The binder covers a strand of the target, the loop leading into it and one face of a neighboring helix. The target is a DUF2188 domain-containing protein from Caulobacter, and the binder is an antibody Fv, numbered sequentially along each chain. All structures and binding effects here are computed, and none is measured.

Target: MRNVFVVSPFDGGWCVKVASTGEVLFFDTGGQAERRARALASEARATFGEAEVWIHDAAGRLVGRWVDDRYEIVADPGEAVAA

Starting design: VH: EVQLVESGGGLVQPGGSLRLSCAASGFTFSNGASNWVRQAPGKGLEWVGEIKDLGPIITTHYAESVKGRFTISRDDSKNSLYLQMNSLKTEDTAVYYCARNIYILDSSGRPKGRFYPWGQGTTVTVSS VL: DIVMTQTPLSLSVTPGQPASISCKSSQSIPNLPGLGILNWVLQKPGQSPQRLIYEASNRDSGVPDRFSGSGSGTDFTLKISRVEAEDVGVYYCMQRWNLLTFGQGTKLEIK

Predicted structure:
Amino acid sequence: MRNVFVVSPFDGGWCVKVASTGEVLFFDTGGQAERRARALASEARATFGEAEVWIHDAAGRLVGRWVDDRYEIVADPGEAVAA
Amino acid sequence: EVQLVESGGGLVQPGGSLRLSCAASGFTFSNGASNWVRQAPGKGLEWVGEIKDLGPIITTHYAESVKGRFTISRDDSKNSLYLQMNSLKTEDTAVYYCARNIYILDSSGRPKGRFYPWGQGTTVTVSS
Amino acid sequence: DIVMTQTPLSLSVTPGQPASISCKSSQSIPNLPGLGILNWVLQKPGQSPQRLIYEASNRDSGVPDRFSGSGSGTDFTLKISRVEAEDVGVYYCMQRWNLLTFGQGTKLEIK
Repeated sequence: MRNVFVVSPFDGGWCVKVASTGEVLFFDTGGQAERRARALASEARATFGEAEVWIHDAAGRLVGRWVDDRYEIVADPGEAVAA
Repeated sequence: EVQLVESGGGLVQPGGSLRLSCAASGFTFSNGASNWVRQAPGKGLEWVGEIKDLGPIITTHYAESVKGRFTISRDDSKNSLYLQMNSLKTEDTAVYYCARNIYILDSSGRPKGRFYPWGQGTTVTVSS
Repeated sequence: DIVMTQTPLSLSVTPGQPASISCKSSQSIPNLPGLGILNWVLQKPGQSPQRLIYEASNRDSGVPDRFSGSGSGTDFTLKISRVEAEDVGVYYCMQRWNLLTFGQGTKLEIK
């Protein structure tokens, strides 16, 4: 999926990784990163019809996704879930 | 100072193999996109492939002309990018550049700068 | 993939005169602020490529203000307000939204 914005921690804070471009945006907090990722996803959805934000916790585990402004909790954070 | 240095080019026969390296110097953040781009003599720039690190997921993509023959990899401990080229053809003759997103962080982990440097290139000649 | 088409492919310009290069994409390039999706790259004779413009209109560090980029959607333009001898080289537009693709290049020469 090209229109994915990945929120994750790194040693100095939080970042948004952009699946389409491979760019990384840096933030002080997870909340700042998530808000920016959701704004980017909203703009991408307006242009291309779909976008997701993938949310990782401080341990780097996938814990949730924003899909078209709806938040889905990942049932098993270490594994892929069916679409 | 941020620099990318390609190496490993040379003369090789059709059907042969060659491994290119791209070493980054300066402070870098390991996530992001890295690309190989080539330029045949007297021709324009042609994208060869990418490797993207999106956290737990690492993806690669290749131009159709090299798919199945070329492989991109990274070694973060050496801050290096690699291009393994197999089954080389005369049309693979080119100068090969690496180009990548480079992020410089200060001691507090905040971004000081973003760069997209290109290396100086390394020449691959595929000829009988 | 997104095809980038540049016009003209060659320019010969008297020093001090303006130059303009057009780049059209086969698909719309999104405007996502903070992402360097549409770029212009210059390759001077005997040198490796160097980025000039990112995010369609932002000059990279050290790029003179006589260079300007504009455009959105499928139509992008690079302008040089007053060409100097040091501007000789091949100019490429490049998109980074879906993989990475280049225009054919525009060779700028001094008349």

At the start, heavy-chain Ala33 pairs its backbone with target Gly22, while other heavy-chain residues cover target Val24 and Phe26. The light chain meets target Glu23 and the helix from Arg36 to Phe48. Each candidate is built on the best design so far, called the template.

## Candidate 1

Heavy-chain N31V + G55S comes with light-chain L38F. Heavy-chain Asn31 hydrogen-bonds to target Lys17, which heavy-chain Gly55 only grazes. Light-chain Leu38 has no lasting contact.

The candidate is predicted to bind better and becomes the template. Heavy-chain Val31 rests against target Val24, heavy-chain Ser55 forms a backbone hydrogen bond with target Lys17, and light-chain Phe38 stays off the interface. Adding nonpolar packing while keeping the lysine engaged may help, though no substitution can be credited alone.

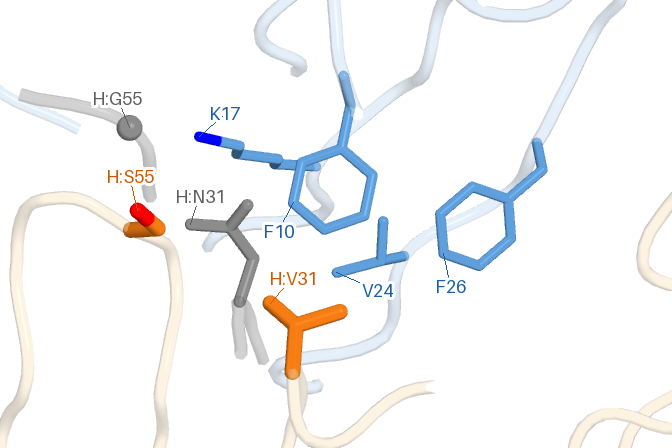
Heavy-chain N31V + G55S near target Lys17 and Val24, with old side chains gray, new ones orange and target residues blue. Here and below, any dashes link polar atoms that lie close in one sampled model; the discussion ignores those that don't recur across predictions.

## Candidate 2

Light-chain W97Q replaces a tryptophan lying against target Ser20 and Phe48.

This scores far below the template. The glutamine reaches target Phe48 but not Ser20, and heavy-chain Leu54 loses its packing too. The broad indole probably spans the target's loop and helix in a way that a slim polar side chain cannot.

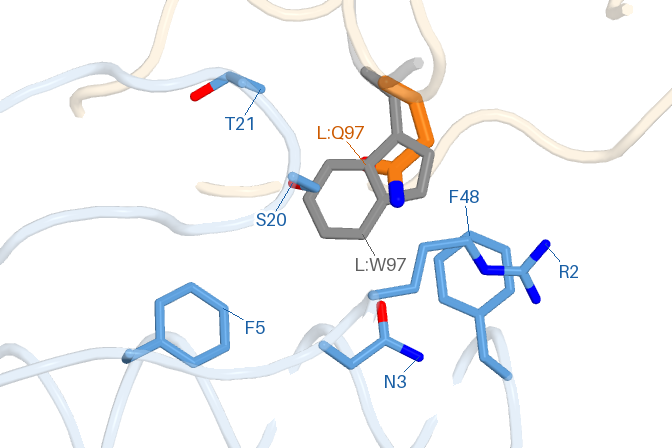
Light-chain W97Q beside target Ser20, Thr21 and Phe48.

## Candidate 3

Heavy-chain K52E + L54Y is paired with light-chain N98S. Heavy-chain Lys52 hydrogen-bonds to the backbone of target Ala19 and Ser20, heavy-chain Leu54 touches target Lys17 and Gly22, and light-chain Asn98 hydrogen-bonds to target Arg2.

A weaker binder is expected. The tyrosine still meets target Lys17, but the glutamate only skims the loop and the serine makes no stable contact. Glutamate cannot donate hydrogen bonds to backbone carbonyls as lysine does, which may explain part of the loss.

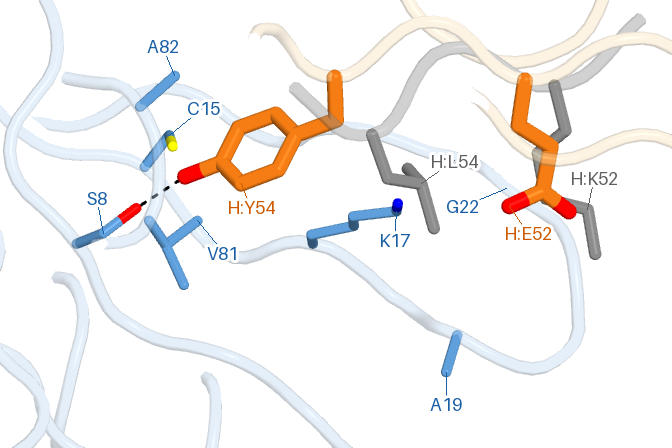
Heavy-chain K52E + L54Y near target Lys17, Ala19 and Gly22.

## Candidate 4

Heavy-chain V31S + P111L + Y116N changes a valine against target Val24, a proline against target Phe26 and a tyrosine hydrogen-bonded to target Glu23.

The combination is predicted to be deleterious. The serine hardly reaches target Val24, which heavy-chain Tyr103 also stops packing against, and the leucine and asparagine find no lasting partner. Thinner coverage of the nonpolar strand is a plausible cause, but the effects cannot be separated.

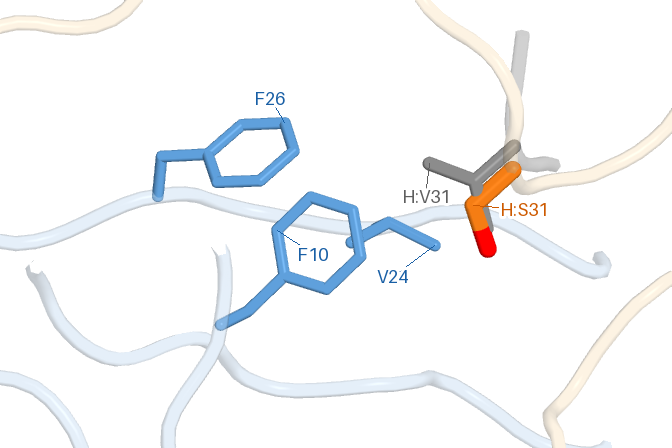
Heavy-chain V31S with target Phe10, Val24 and Phe26.

## Candidate 5

Light-chain N98Y alters an asparagine that lies against target Arg2 and hydrogen-bonds to it.

The candidate scores above the template and replaces it. The tyrosine keeps the packing without the hydrogen bond, and light-chain Trp97 gains a backbone hydrogen bond to target Ser20. An aromatic ring offers arginine a broad face, which likely suits this spot better than a small amide.

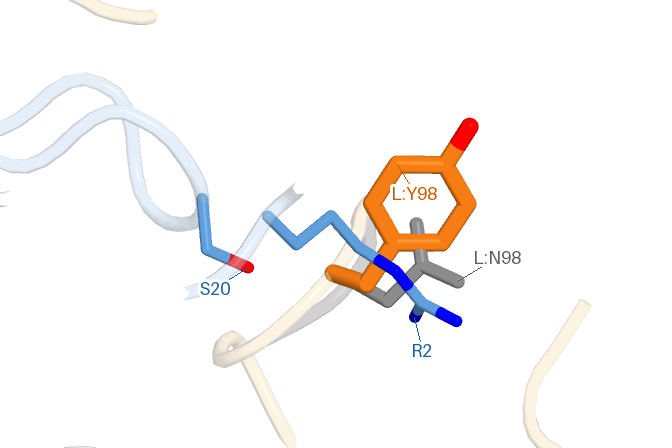
Light-chain N98Y next to target Arg2 and Ser20.

## Candidate 6

Heavy-chain Y116F removes the hydroxyl from a tyrosine that touches and hydrogen-bonds to target Glu23.

The substitution is predicted to be neutral and is not kept. The phenylalanine has no persistent contact, while heavy-chain Val31 picks up target Phe10. The hydrogen bond seems dispensable, perhaps because the target glutamate has other partners.

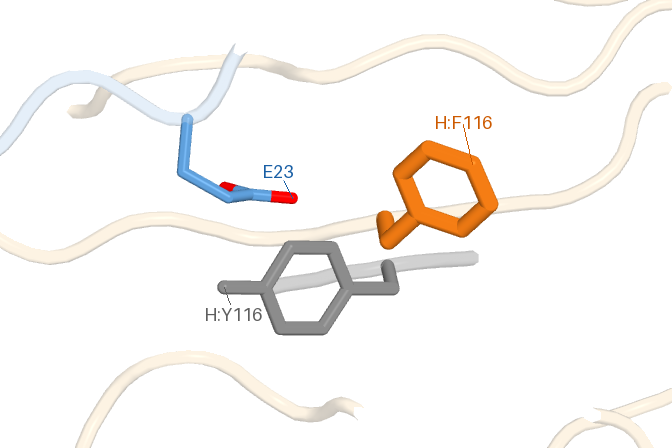
Heavy-chain Y116F near target Glu23.

## Candidate 7

Heavy-chain F29W accompanies light-chain L32W + I37V. Heavy-chain Phe29 sits on target Phe26, light-chain Leu32 among target Phe5, Leu40 and Glu43, and light-chain Ile37 on target Thr21.

This design is predicted to bind far worse. Both tryptophans add contacts, the heavy-chain one with target Phe10 and the light-chain one with target Ala44, plus a hydrogen bond to Glu43. However, the valine scarcely reaches target Thr21, and packing on target Lys17, Gly22 and Thr47 is lost elsewhere. The larger rings may keep the rest of the binder from seating closely, or the shorter valine may leave a gap.

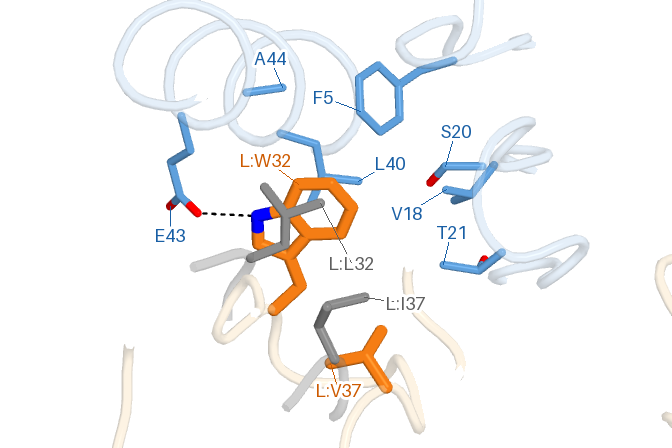
Light-chain L32W + I37V among target Phe5, Thr21, Leu40 and Glu43.

## Candidate 8

Heavy-chain S55G + P111Q joins light-chain R96K. The serine's backbone bonds to target Lys17, the proline leans on target Phe26, and the arginine forms a salt bridge with target Glu23.

The result scores far below the template. Light-chain Lys96 preserves the salt bridge, but both new heavy-chain residues disengage, and heavy-chain Tyr103 moves from target Val24 to Glu23. A loosened hold on the strand may be responsible, though no single substitution is isolated.

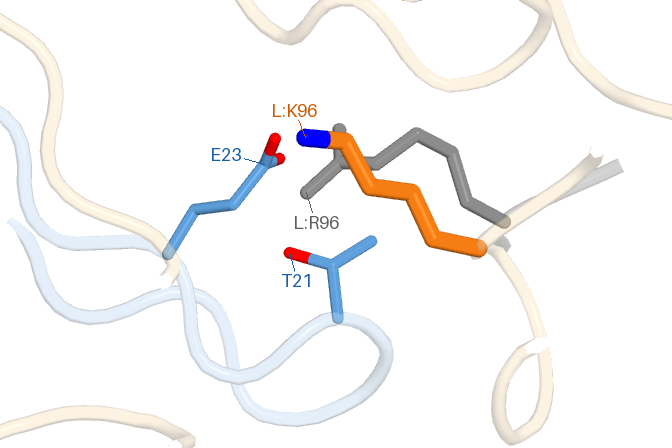
Light-chain R96K beside target Thr21 and Glu23.

## Candidate 9

Heavy-chain F29M + Y116T is combined with light-chain P30T. In the template, the phenylalanine contacts target Phe26, the tyrosine target Glu23, and the proline target Thr47 and Phe48.

The candidate is expected to be a much weaker binder. Light-chain Thr30 retains the helix contacts, but neither new heavy-chain residue holds the target. The binder shifts, losing hydrogen bonds to target Lys17 and Val24. Removing the aromatic partner of target Phe26 may contribute.

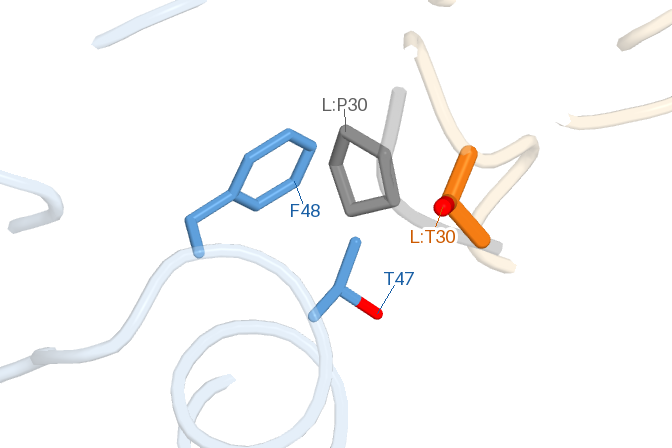
Light-chain P30T with target Thr47 and Phe48.

## Candidate 10

Heavy-chain Y116K puts a positive charge in place of the tyrosine bonded to target Glu23.

It scores about level with the template, which stays unchanged. The lysine forms a salt bridge with that glutamate, but the cost of desolvating and ordering it may cancel the gain. Together with the phenylalanine result, this suggests that little depends on how this position meets target Glu23.

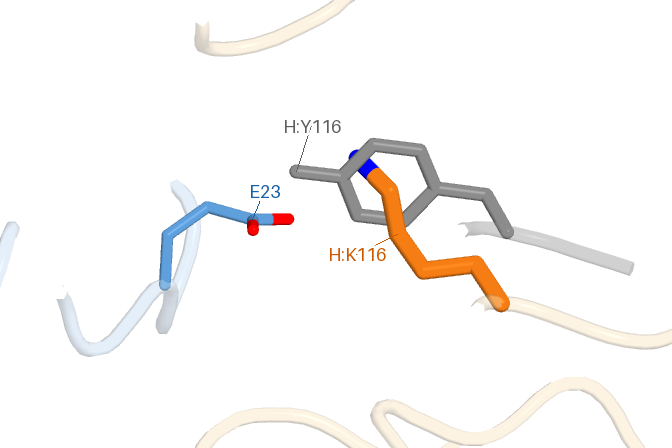
Heavy-chain Y116K near target Glu23.

## Candidate 11

Light-chain Y98A trims away the ring that lies against target Arg2.

Binding is predicted to be worse. The alanine only brushes the arginine, and light-chain Trp97, although it now touches that residue, loses its backbone hydrogen bond to target Ser20. That bond appeared with the tyrosine, so the ring may help both by packing and by positioning its neighbor.

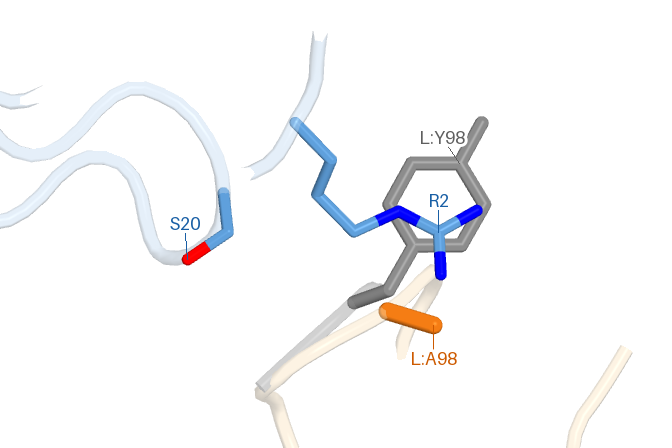
Light-chain Y98A next to target Arg2 and Ser20.

## Candidate 12

The substitutions are heavy-chain K52M + R110L + K112Y. Heavy-chain Lys52 bonds to the backbone of target Ala19 and Ser20, heavy-chain Arg110 forms a salt bridge with target Asp28, and heavy-chain Lys112 has no regular partner.

Together they are predicted to be deleterious. The methionine lies against target Val18, Ala19 and Gly22 without hydrogen bonds, the leucine and tyrosine make no stable contact, and the binder changes position. Nonpolar packing apparently fails to repay the lost polar interactions, though their shares are unknown.

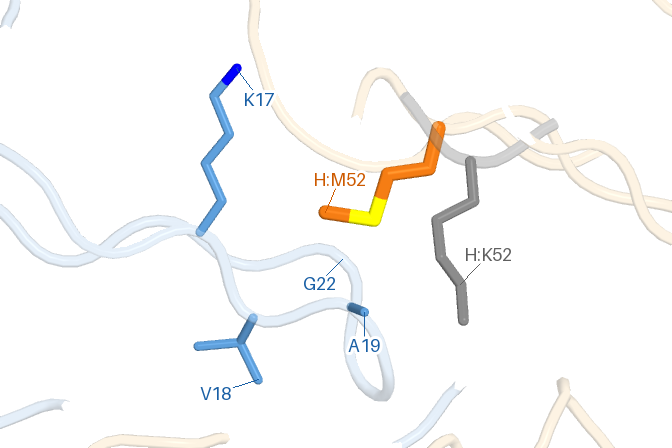
Heavy-chain K52M near target Val18, Ala19 and Gly22, with the old binder overlaid on the new pose.

## Candidate 13

Light-chain L99G removes a side chain that has no consistent contact with the target.

The substitution is predicted to be beneficial and is carried forward. The glycine merely grazes target Arg2, but light-chain Trp97 gains packing and a backbone hydrogen bond there, and the backbone of light-chain Gly36 bonds to target Glu23. Light-chain Arg96 loses its salt bridge, and light-chain Leu32 leaves target Leu40. The benefit is probably indirect, with glycine letting its loop settle into a better fit.

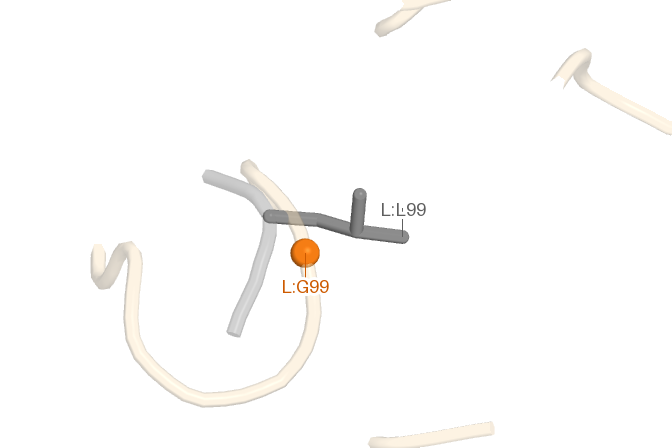
Light-chain L99G, with no target residue near enough to show.

## Candidate 14

Heavy-chain K112L exchanges a lysine that has no lasting target contact for a nonpolar residue.

Predicted binding is essentially unchanged, so the template stands. The leucine does not engage the target either, which suggests that charge here matters little.

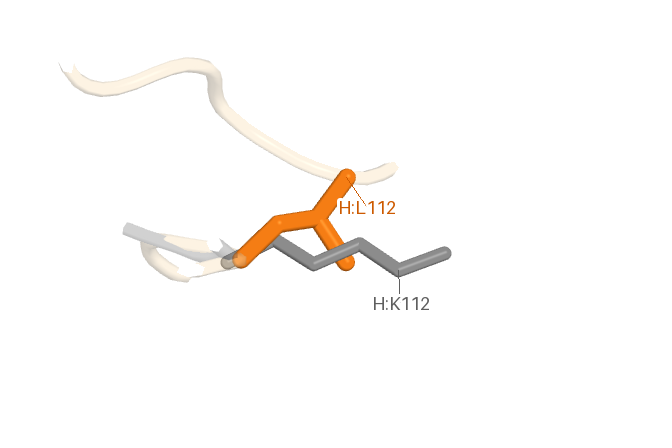
Heavy-chain K112L, with no target residue in drawing range.

## Candidate 15

Heavy-chain L54S replaces a leucine that rests on target Ala19 in the current template.

The candidate scores below the template. The serine makes only glancing contact with target Ala83, and heavy-chain Ser55 loses its backbone bond to target Lys17, although light-chain Arg96 regains its salt bridge. The leucine's nonpolar packing likely steadies this binder loop against the target.

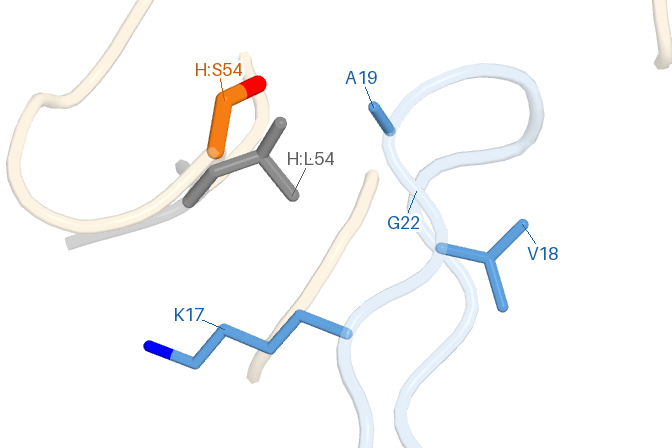
Heavy-chain L54S near target Lys17, Ala19 and Gly22.

## Candidate 16

Heavy-chain Y116R comes with light-chain P30A + L32Q. The tyrosine bonds to target Glu23, the proline touches target Phe48, and the leucine meets target Phe5 and Glu43.

A far weaker binder is expected. The alanine contacts target Thr47 and Phe48, but the glutamine keeps only target Glu43 and the arginine finds no steady partner. Heavy-chain Phe29 also leaves target Phe10 and Phe26. Lost hydrophobic packing in both chains is a likely cause, though it cannot be traced to one substitution.

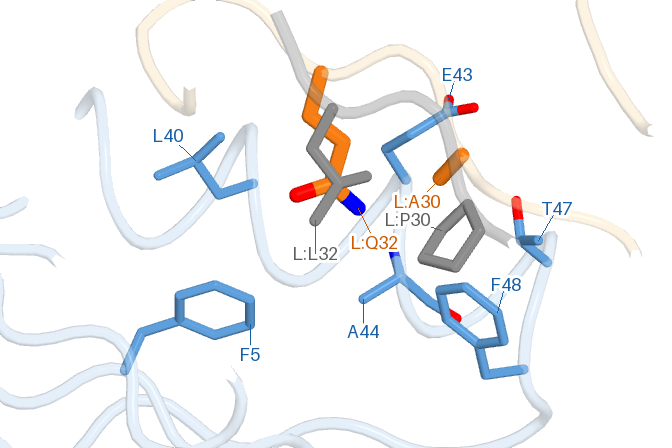
Light-chain P30A + L32Q beside target Phe5, Glu43, Thr47 and Phe48.

## Candidate 17

Light-chain W97D changes a tryptophan that now touches target Arg2, Ser20, Thr21 and Phe48, with backbone hydrogen bonds to Arg2 and Ser20.

The substitution is predicted to be strongly deleterious. The aspartate forms a salt bridge with target Arg2 but keeps none of the tryptophan's interactions, and heavy-chain contacts with target Lys17, Gly22 and Phe26 drop away. As with glutamine, a smaller polar group seems unable to stand in for the indole, even with a complementary charge.

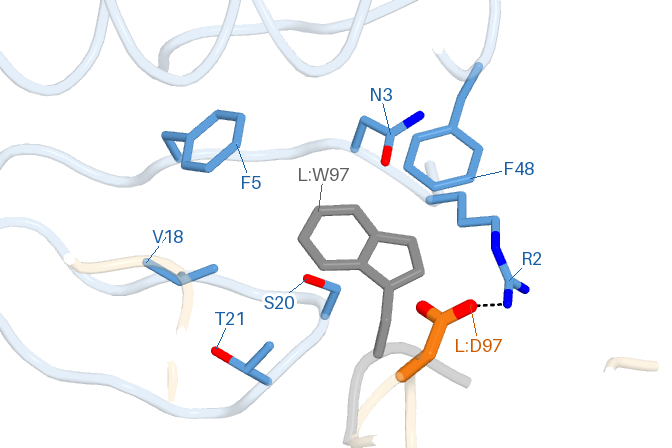
Light-chain W97D among target Arg2, Ser20, Thr21 and Phe48.

## The resulting design

Candidate 13 is the best overall and is predicted to bind far better than the start, with a confidently modelled interface. It carries heavy-chain N31V + G55S and light-chain L38F + N98Y + L99G.

Final design: VH: EVQLVESGGGLVQPGGSLRLSCAASGFTFSVGASNWVRQAPGKGLEWVGEIKDLSPIITTHYAESVKGRFTISRDDSKNSLYLQMNSLKTEDTAVYYCARNIYILDSSGRPKGRFYPWGQGTTVTVSS VL: DIVMTQTPLSLSVTPGQPASISCKSSQSIPNLPGLGIFNWVLQKPGQSPQRLIYEASNRDSGVPDRFSGSGSGTDFTLKISRVEAEDVGVYYCMQRWYGLTFGQGTKLEIK

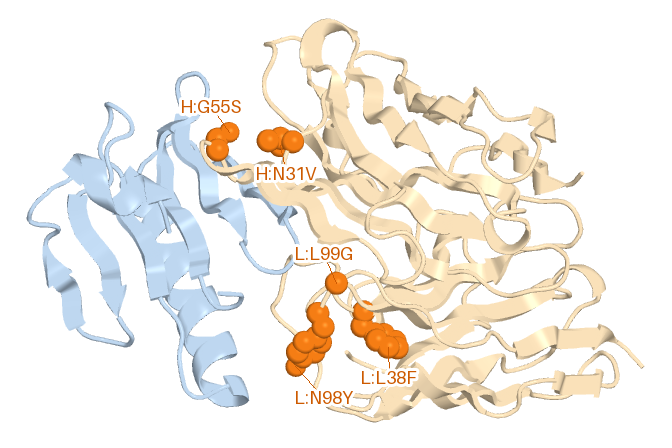
The whole final complex, with the target pale blue, the binder pale orange and side chains that differ from the start as orange spheres.

## What the predictions favor

The clearest preferences come from single substitutions. The predictions favor tryptophan at light-chain 97, spanning target Ser20 and Phe48, tyrosine at light-chain 98 against target Arg2, and a flexible glycine at light-chain 99. At heavy-chain 54, near target Ala19, they prefer nonpolar leucine to serine.

Combined substitutions suggest, less firmly, keeping hydrophobic residues over target Phe10, Val24 and Phe26, as heavy-chain Phe29, Val31 and Pro111 provide. They also point to a medium-sized nonpolar residue at light-chain 32 and to hydrogen bonds from heavy-chain Lys52 and Ser55 to the target's loop backbone and Lys17, respectively. Heavy-chain 112 tolerates leucine, and heavy-chain 116 accepts phenylalanine or lysine.

The changes to avoid are those that shrink the aromatic residues at light-chain 97 and 98 or trade close nonpolar packing for small polar groups. An added salt bridge or a bulkier side chain does not by itself improve predicted binding, and its value depends on whether the rest of the interface stays in place.